An antibody Fv against an ANTAR domain-containing protein

The starting design was an antibody Fv that sat against a helix and neighbouring loop of its target, an ANTAR domain-containing protein from Pseudonocardiaceae. All structures and outcomes here were predictions, with no measured affinities behind them.

Target: MTAHEDIRDPSVERDQLRRAMETLPVIEQAKGMLMVLRGWSAEQAFAALKSISQHTNVKLHDVATVIVASGSHVEPPLPDPEAVRAVLDETRRSVLGSSFGE

Starting design: VH: EVQLQQSGPDLVKPGASVKISCKTSGYTFTDYEMHWVKQSHGKSLEWIGGIYPKNGETSYNQKFKDKATMTVDKSSSTGYMELRSLTSEDSAVYYCTRVRKKRKSSYILAYWGQGTLVTVSS VL: DIQMTQTTSSLSASLGDRVTITCSASQGILGFLNWYQQKPDGTVKLLIYYKKKLASGVPSRFSGSGSGTDYSLTISNLEPEDIATYYCQQGYSTSLTFGGGTKLEIK

Co-folded model of the target and the binder:
């Protein structure tokens, strides 16, 4: 009897939950990183992301992508390195003292 | 067209100071940061610092903040670096460089002077 | 400071060879990696910026690649004028650092 693979199996349910969490929007990931880094509320973290977006003229989603990628030292999948540089510099200025992602 | 022409070699005594010049042409001097790089004989390159000629703002490598002073003369489109309290460890070739893009965010050293040899001997 | 390492300090190759020079960083640098060529007379030129973009006037036989901490410079079809020392440099942090250099000699 192979009953351990039915849909009531706790390991299958846990795998489904893991996959859902792995698809969380990048903006929510960036908010979480800023919340931990600065001790900010979710609202304060989101306001900071919007401010960075406005000052750099880079779309909010791309700002979040840069922040998440830099936190794990992964190159963001964006075609414009000038936009990436602008976001990193503005994040350092408005969120961190000397450098972001070190 | 962009040119950075450095002053000639210097032989100096320990404890003295030296001031290296970097005269520029072919671009608007005040629009781009000028950076300085040290190369000891047979060794790698070390970044000393950068200066923005428009307002004189500087950033130094912590290793060199008590050794080097960067200045500019906007009227002659010339940058300077003074090295003080010279020791044998300061004997090196020193390069001035210009960043690729106008101020902020550019950490790409696109144009280089010919280098200035400084020899410190007793 | 971010340390940049070029483990090969000297390299000898024949004309026409394909040569790869490697460079690693002590942390991720998000592709902000530049390559410089220093000729035996001391002349320094920018070759590649943002890991893979060729500087003006640089022949297409030069190429760059990499990500994270690991980067490389490739010279295809090696020519006599490629005798030089090649330095990597990270432009990610506000404190710029260079690799130790790889001296390329042609047999």
């Amino acid at each position: 009897m192979t009953a351990h693979e039915d849909i009531r199996d706790p390991s299958v349910e846990r795998d489904q939950l893991r996959r859902a969490m792995e698809t969380l929007p990048v903006i929510e990931q960036a908010k979480g990183m800023l919340m931990v880094l600065r001790g900010w509320s979710a609202e304060q973290a989101f306001a900071a992301l919007k401010s960075i977006s406005q000052h750099t003229n880079v779309k909010l989603h791309d700002v979040a992508t840069v922040i998440v990628a830099s936190g794990s030292h992964v190159e963001p999948p964006l075609p414009d390195p000038e936009a990436v540089r602008a976001v990193l510099d503005e994040t350092r200025r408005s969120v961190l003292g000397s450098s972001f992602g070190e | 067209e962009v040119q950075l022409q450095q002053s000639g070699p210097d032989l100096v005594k320990p404890g003295a100071s030296v001031k290296i010049s970097c005269k520029t042409s072919g671009y608007t001097f005040t629009d781009y940061e000028m950076h300085w790089v040290k190369q000891s004989h047979g060794k790698s390159l070390e970044w000393i610092g950068g200066i923005y000629p428009k307002n004189g703002e500087t950033s130094y490598n912590q290793k060199f903040k008590d050794k080097a002073t960067m200045t500019v003369d906007k009227s002659s489109s010339t940058g300077y670096m003074e090295l003080r309290s010279l020791t044998s460890e300061d004997s090196a070739v020193y390069y001035c460089t210009r960043v690729r893009k106008k101020r902020k965010s550019s950490y790409i050293l696109a144009y280089w002077g010919q280098g200035t040899l400084v020899t410190v001997s007793s | 400071d971010i340390q940049m390492t070029q483990t090969t300090s000297s390299l000898s190759a024949s004309l026409g060879d394909r040569v790869t020079i490697t460079c690693s960083a002590s942390q991720g640098i998000l592709g902000f990696l530049n390559w410089y060529q220093q000729k035996p007379d001391g002349t320094v030129k920018l070759l590649i910026y943002y890991k893979k973009k060729l500087a003006s006037g640089v022949p297409s036989r030069f190429s760059g690649s990499g990500s994270g901490t690991d980067y490389s410079l490739t010279i295809s079809n090696l020519e006599p004028e490629d005798i030089a020392t090649y330095y990597c440099q990270q432009g990610y942090s506000t404190s710029l650092t260079f690799g130790g250099g790889t001296k390329l000699e042609i047999k």

With each chain numbered sequentially, heavy-chain R100 and K101 formed salt bridges with target E82, while heavy-chain Y107 lay against target R85. Light-chain L30 rested on target S70 and H73 to P76, light-chain F32 covered target V84, R85 and L88, and light-chain K51 paired with target E75. CDR-L3 reached along the helix to target R92. Each candidate was built from, and compared with, the best design so far, called the template.

1. Heavy-chain S105T and Y107R, both in CDR-H3, were predicted to be severely damaging. The serine had grazed target R85 and D89, and the tyrosine had leaned on R85. No reliable pose emerged for the candidate. An arginine facing another arginine may have been repelled, but the two edits were not tested separately.

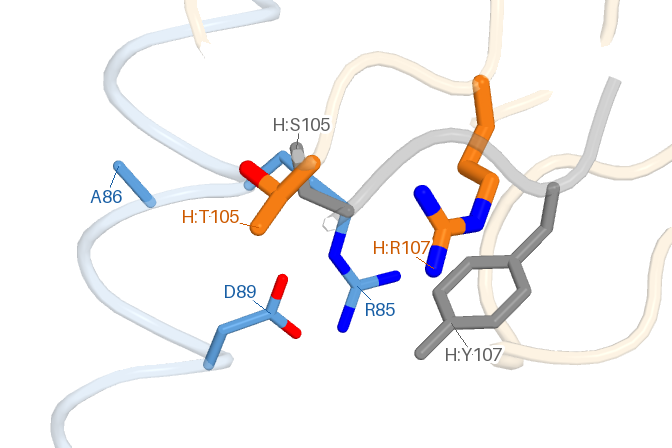
Heavy-chain Y107R and S105T near target R85, A86 and D89, with old side chains gray, new ones orange and target residues blue. Here and below, any dashes link polar atoms that lie close in one sampled model; the text counts only contacts that most of the models share.

2. With heavy-chain K104R in CDR-H3 and light-chain G31I in CDR-L1, predicted affinity fell. The lysine had made no lasting contact, and the glycine had only brushed target E75. The candidate could not be placed with confidence, so the contacts left the loss unexplained.

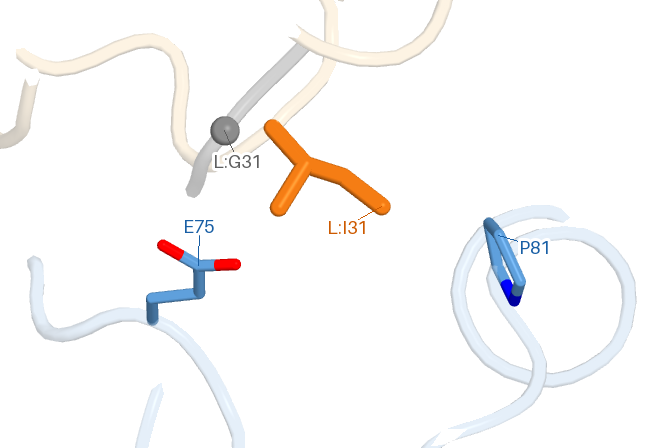
Light-chain G31I beside target E75 and P81.

3. Heavy-chain S105L with light-chain G91K was far inferior by the score. The glycine, in CDR-L3, had hydrogen-bonded to target R85 through its backbone, and the serine had sat close to the same arginine. The new pose was uncertain, though added bulk and positive charge around R85 were plausible causes.

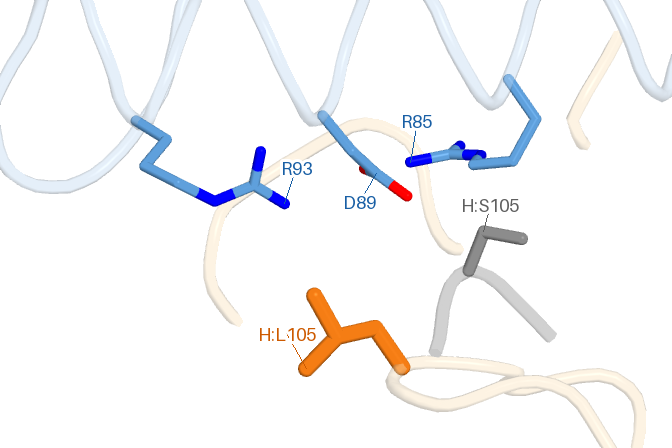
Heavy-chain S105L, laid onto the template's pose, with target R85, D89 and R93.

4. Light-chain F32D, in CDR-L1, was predicted to diminish binding sharply. The ring had covered target V84, R85 and L88, and its replacement yielded no dependable pose. Although aspartate can pair with arginine, burying a short, charged side chain beside valine and leucine probably cost too much.

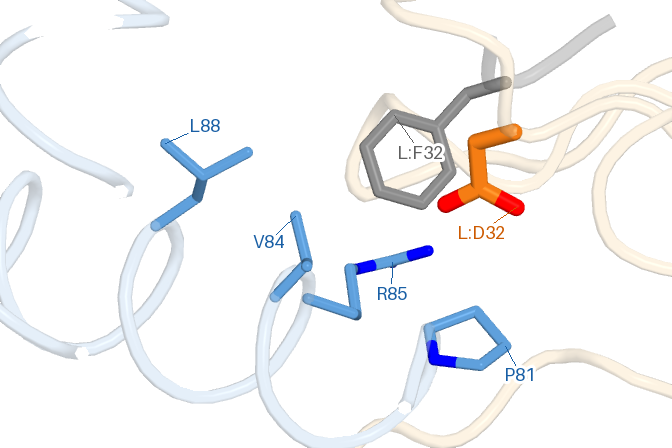
Light-chain F32D among target P81, V84, R85 and L88.

5. Light-chain F32L was predicted to be advantageous, and this candidate became the template. Of the ring's partners, leucine kept only target R85. The pose shifted, and light-chain L30 exchanged target H73, V74 and P76 for A69, L78 and V84. A smaller side chain that remained nonpolar may have let CDR-L1 settle more comfortably without the penalty of a buried charge.

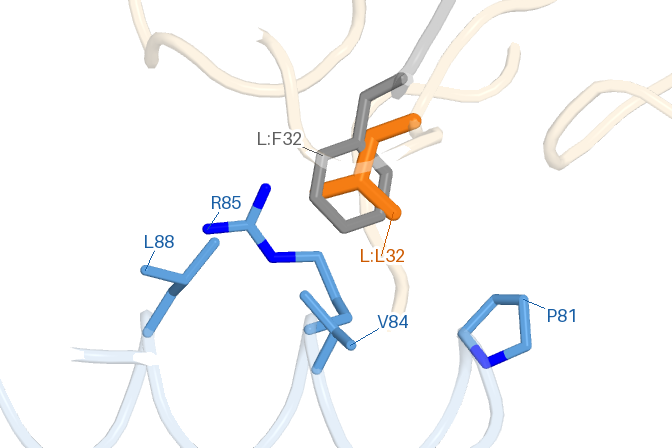
Light-chain F32L among target P81, V84, R85 and L88.

6. Heavy-chain R103I and light-chain G28Q raised predicted affinity, and both were carried forward. Neither old residue had held a steady contact. Now the isoleucine lay against target E82, while the glutamine met target H73 and hydrogen-bonded to its backbone. The pose moved again: heavy-chain K101 gained a salt bridge to target D80, and light-chain L30 gave up its recently acquired contacts. Either edit, or the repositioning, could have supplied the benefit.

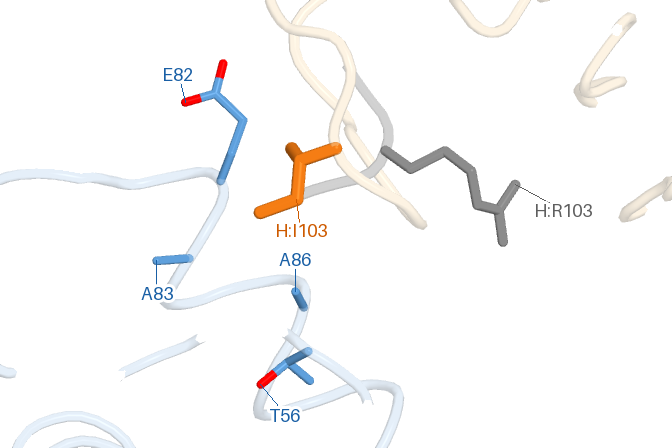
Heavy-chain R103I with target T56, E82, A83 and A86, the old binder laid onto the new pose.

7. Light-chain G31R was predicted to be strongly damaging. Where glycine had skimmed target E75, arginine reached target L78 and hydrogen-bonded to the backbone of P79. But the Fv shifted, heavy-chain I103 left target E82, and heavy-chain K101 switched its salt bridge from target D80 to E82. The long side chain seemed to win local contacts at the expense of the wider fit.

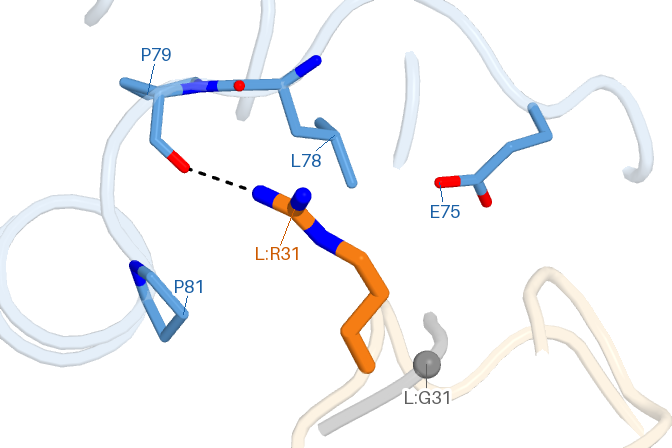
Light-chain G31R near target E75, L78, P79 and P81.

8. Combining heavy-chain Y107D with light-chain Y92V and L96E sent predicted affinity steeply down. The aspartate lost the ring's packing against target P81 and scarcely reached R85. The valine still touched target L88 and kept the backbone bond to R92, but lost the hydrogen bond to S70. The glutamate found no partner where leucine had grazed target R85. Neither acid, then, formed a salt bridge to offset what the tyrosines had provided.

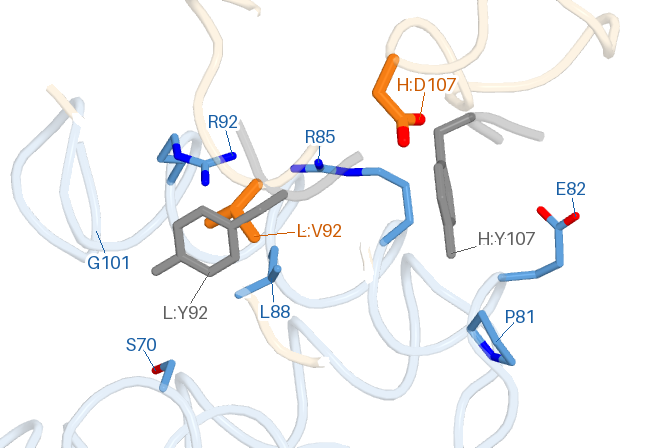
Light-chain Y92V and heavy-chain Y107D with target S70, P81, R85, L88 and R92.

9. Heavy-chain K102P with light-chain L30I and S93G was superior by the score and became the template. The proline, like the lysine, made no steady contact. The isoleucine kept target V74 and P76 while releasing S70, H73 and L88, and the glycine preserved the backbone bond to target R85. Nearby, light-chain Y92 gained hydrogen bonds to target R85 and G101, and light-chain T94 to target E102, although some contacts elsewhere were lost. Proline restricts a backbone and glycine frees it, so loop shape may have mattered, but no single edit could be credited.

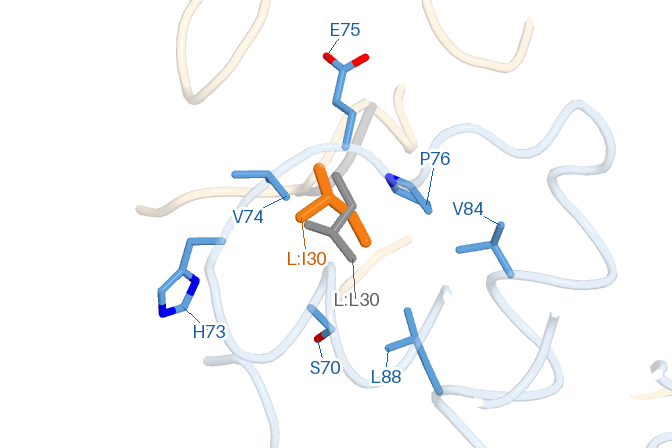
Light-chain L30I beside target S70, H73, V74, P76 and L88.

10. Light-chain K53Q, in CDR-L2, was predicted to be tolerated, with too little change to replace the template. The lysine's hydrogen bond to the backbone of target P79 disappeared, as did the bond between light-chain T94 and target E102. Neither appeared to be essential.

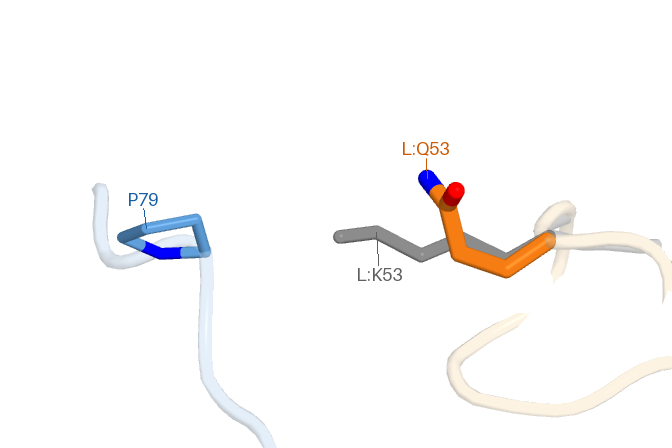
Light-chain K53Q next to target P79.

11. Heavy-chain Y107N and light-chain G31S were together predicted to diminish binding. The asparagine stayed against target R85 but no longer reached P81. The serine packed against target E75 and hydrogen-bonded to it, while light-chain K51 lost its packing there and light-chain Q27 left target E102. The missing ring, crowding near E75, or both may have outweighed the new bond.

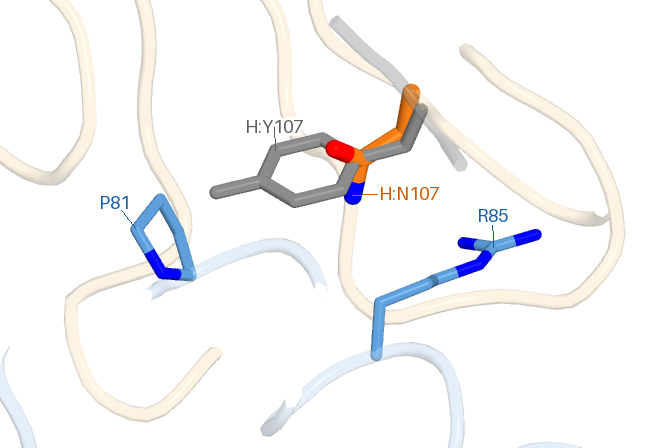
Heavy-chain Y107N with target P81 and R85.

12. Heavy-chain Y107F left predicted affinity about level, and the template kept its tyrosine. Phenylalanine lay against target P81 and R85 just as tyrosine had. This suggested that the aromatic ring did the useful work and that the hydroxyl added little.

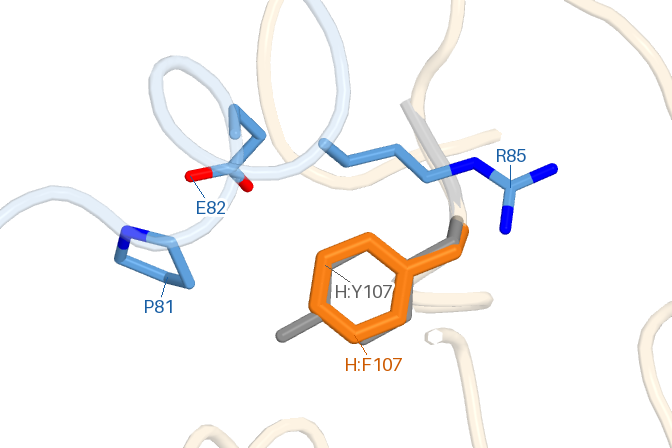
Heavy-chain Y107F with target P81, E82 and R85.

13. Light-chain G93R and T94R, adjacent in CDR-L3, made a candidate that was markedly inferior by the score. Position 93 lost its backbone bond to target R85 and brought a positive charge close to target R92. Position 94 kept its bond to R85 but lost those to target S98 and E102, and light-chain Y92 also shed hydrogen bonds. Repulsion and bulk probably disturbed the loop's close fit.

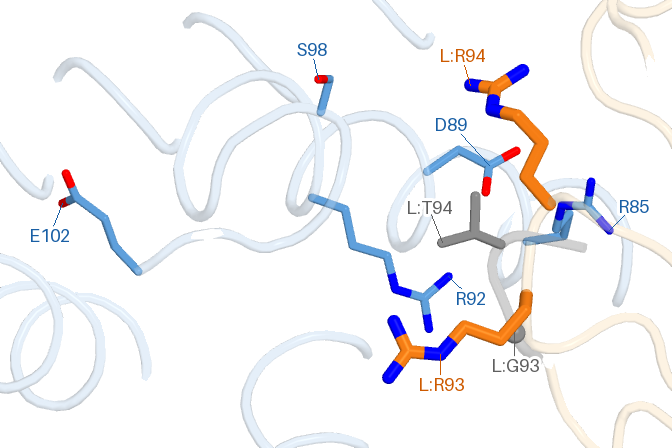
Light-chain T94R and G93R near target R85, D89, R92, S98 and E102.

14. Light-chain L32M, G91R and Y92F were predicted to be highly damaging. In the template, the leucine had touched target V84, the glycine backbone had bonded to target R85, and the tyrosine had hydrogen-bonded to target S70 and G101. Without a trustworthy new pose, the cause stayed uncertain. Losing the hydroxyl may have hurt, and, as in candidate 3, a long positive side chain had replaced a glycine beside R85.

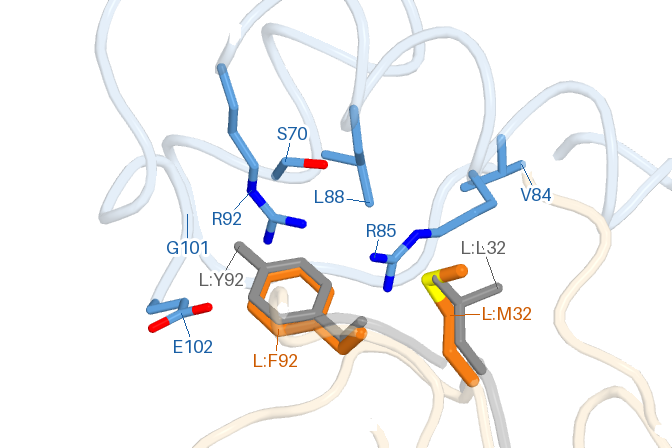
Light-chain Y92F and L32M with target S70, V84, R85, L88 and G101.

15. With light-chain G31I alone, predicted affinity fell. Isoleucine pressed against target E75, which glycine had hardly touched, but light-chain K51 lost its packing there. Light-chain Q27 and Y92 also lost packing against target E102 and G101, respectively. Every candidate with a side chain at position 31 had fared worse, whether it was charged, polar or nonpolar, suggesting that the loop needed glycine's small size or flexibility.

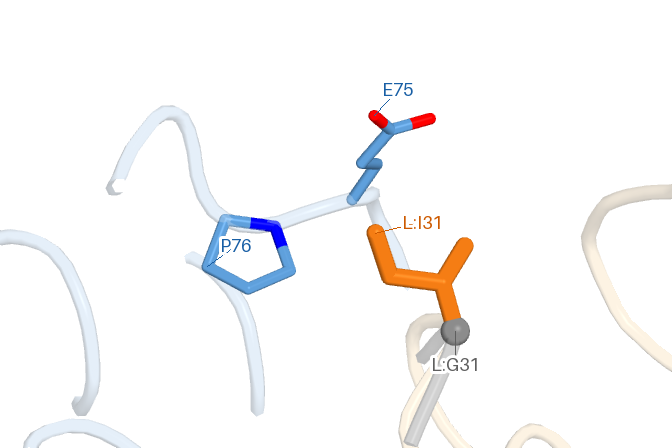
Light-chain G31I beside target E75 and P76.

The best design overall was candidate 9, far superior to the start by the score and with a confidently predicted interface. It carried heavy-chain K102P and R103I and light-chain G28Q, L30I, F32L and S93G.

Final design: VH: EVQLQQSGPDLVKPGASVKISCKTSGYTFTDYEMHWVKQSHGKSLEWIGGIYPKNGETSYNQKFKDKATMTVDKSSSTGYMELRSLTSEDSAVYYCTRVRKPIKSSYILAYWGQGTLVTVSS VL: DIQMTQTTSSLSASLGDRVTITCSASQQIIGLLNWYQQKPDGTVKLLIYYKKKLASGVPSRFSGSGSGTDYSLTISNLEPEDIATYYCQQGYGTSLTFGGGTKLEIK

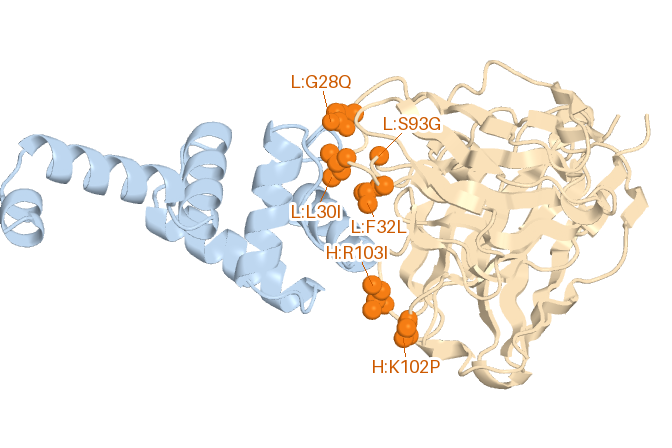
The whole final complex, with the target pale blue, the binder pale orange and side chains that differ from the start as orange spheres.

So what did this target want from a binder? In CDR-H3, the predictions favored positive heavy-chain R100 and K101 opposite target E82 and D80, and an aromatic ring at heavy-chain 107 across target P81 and R85. In CDR-L1, they favored glycine at light-chain 31 and a moderately sized nonpolar residue at 32, where leucine was the only gain traced to a single edit. Heavy-chain I103 and light-chain Q28 and I30 lay against target E82, H73 and the V74 and P76 pair, respectively, though each arrived with other edits. Light-chain Y50 and K51 held the target stretch from E75 to P81, while light-chain 91 to 94 offered backbone hydrogen bonds to target R85, with glycines flanking a tyrosine that reached target S70, L88 and G101.

The predictions went against an acid at light-chain 32 and added bulk at light-chain 31. They also disfavored combinations that removed the ring at heavy-chain 107 or put long positive side chains into CDR-L3 near target R85 and R92. A new local contact was not enough by itself; what happened across the rest of the interface appeared to matter just as much.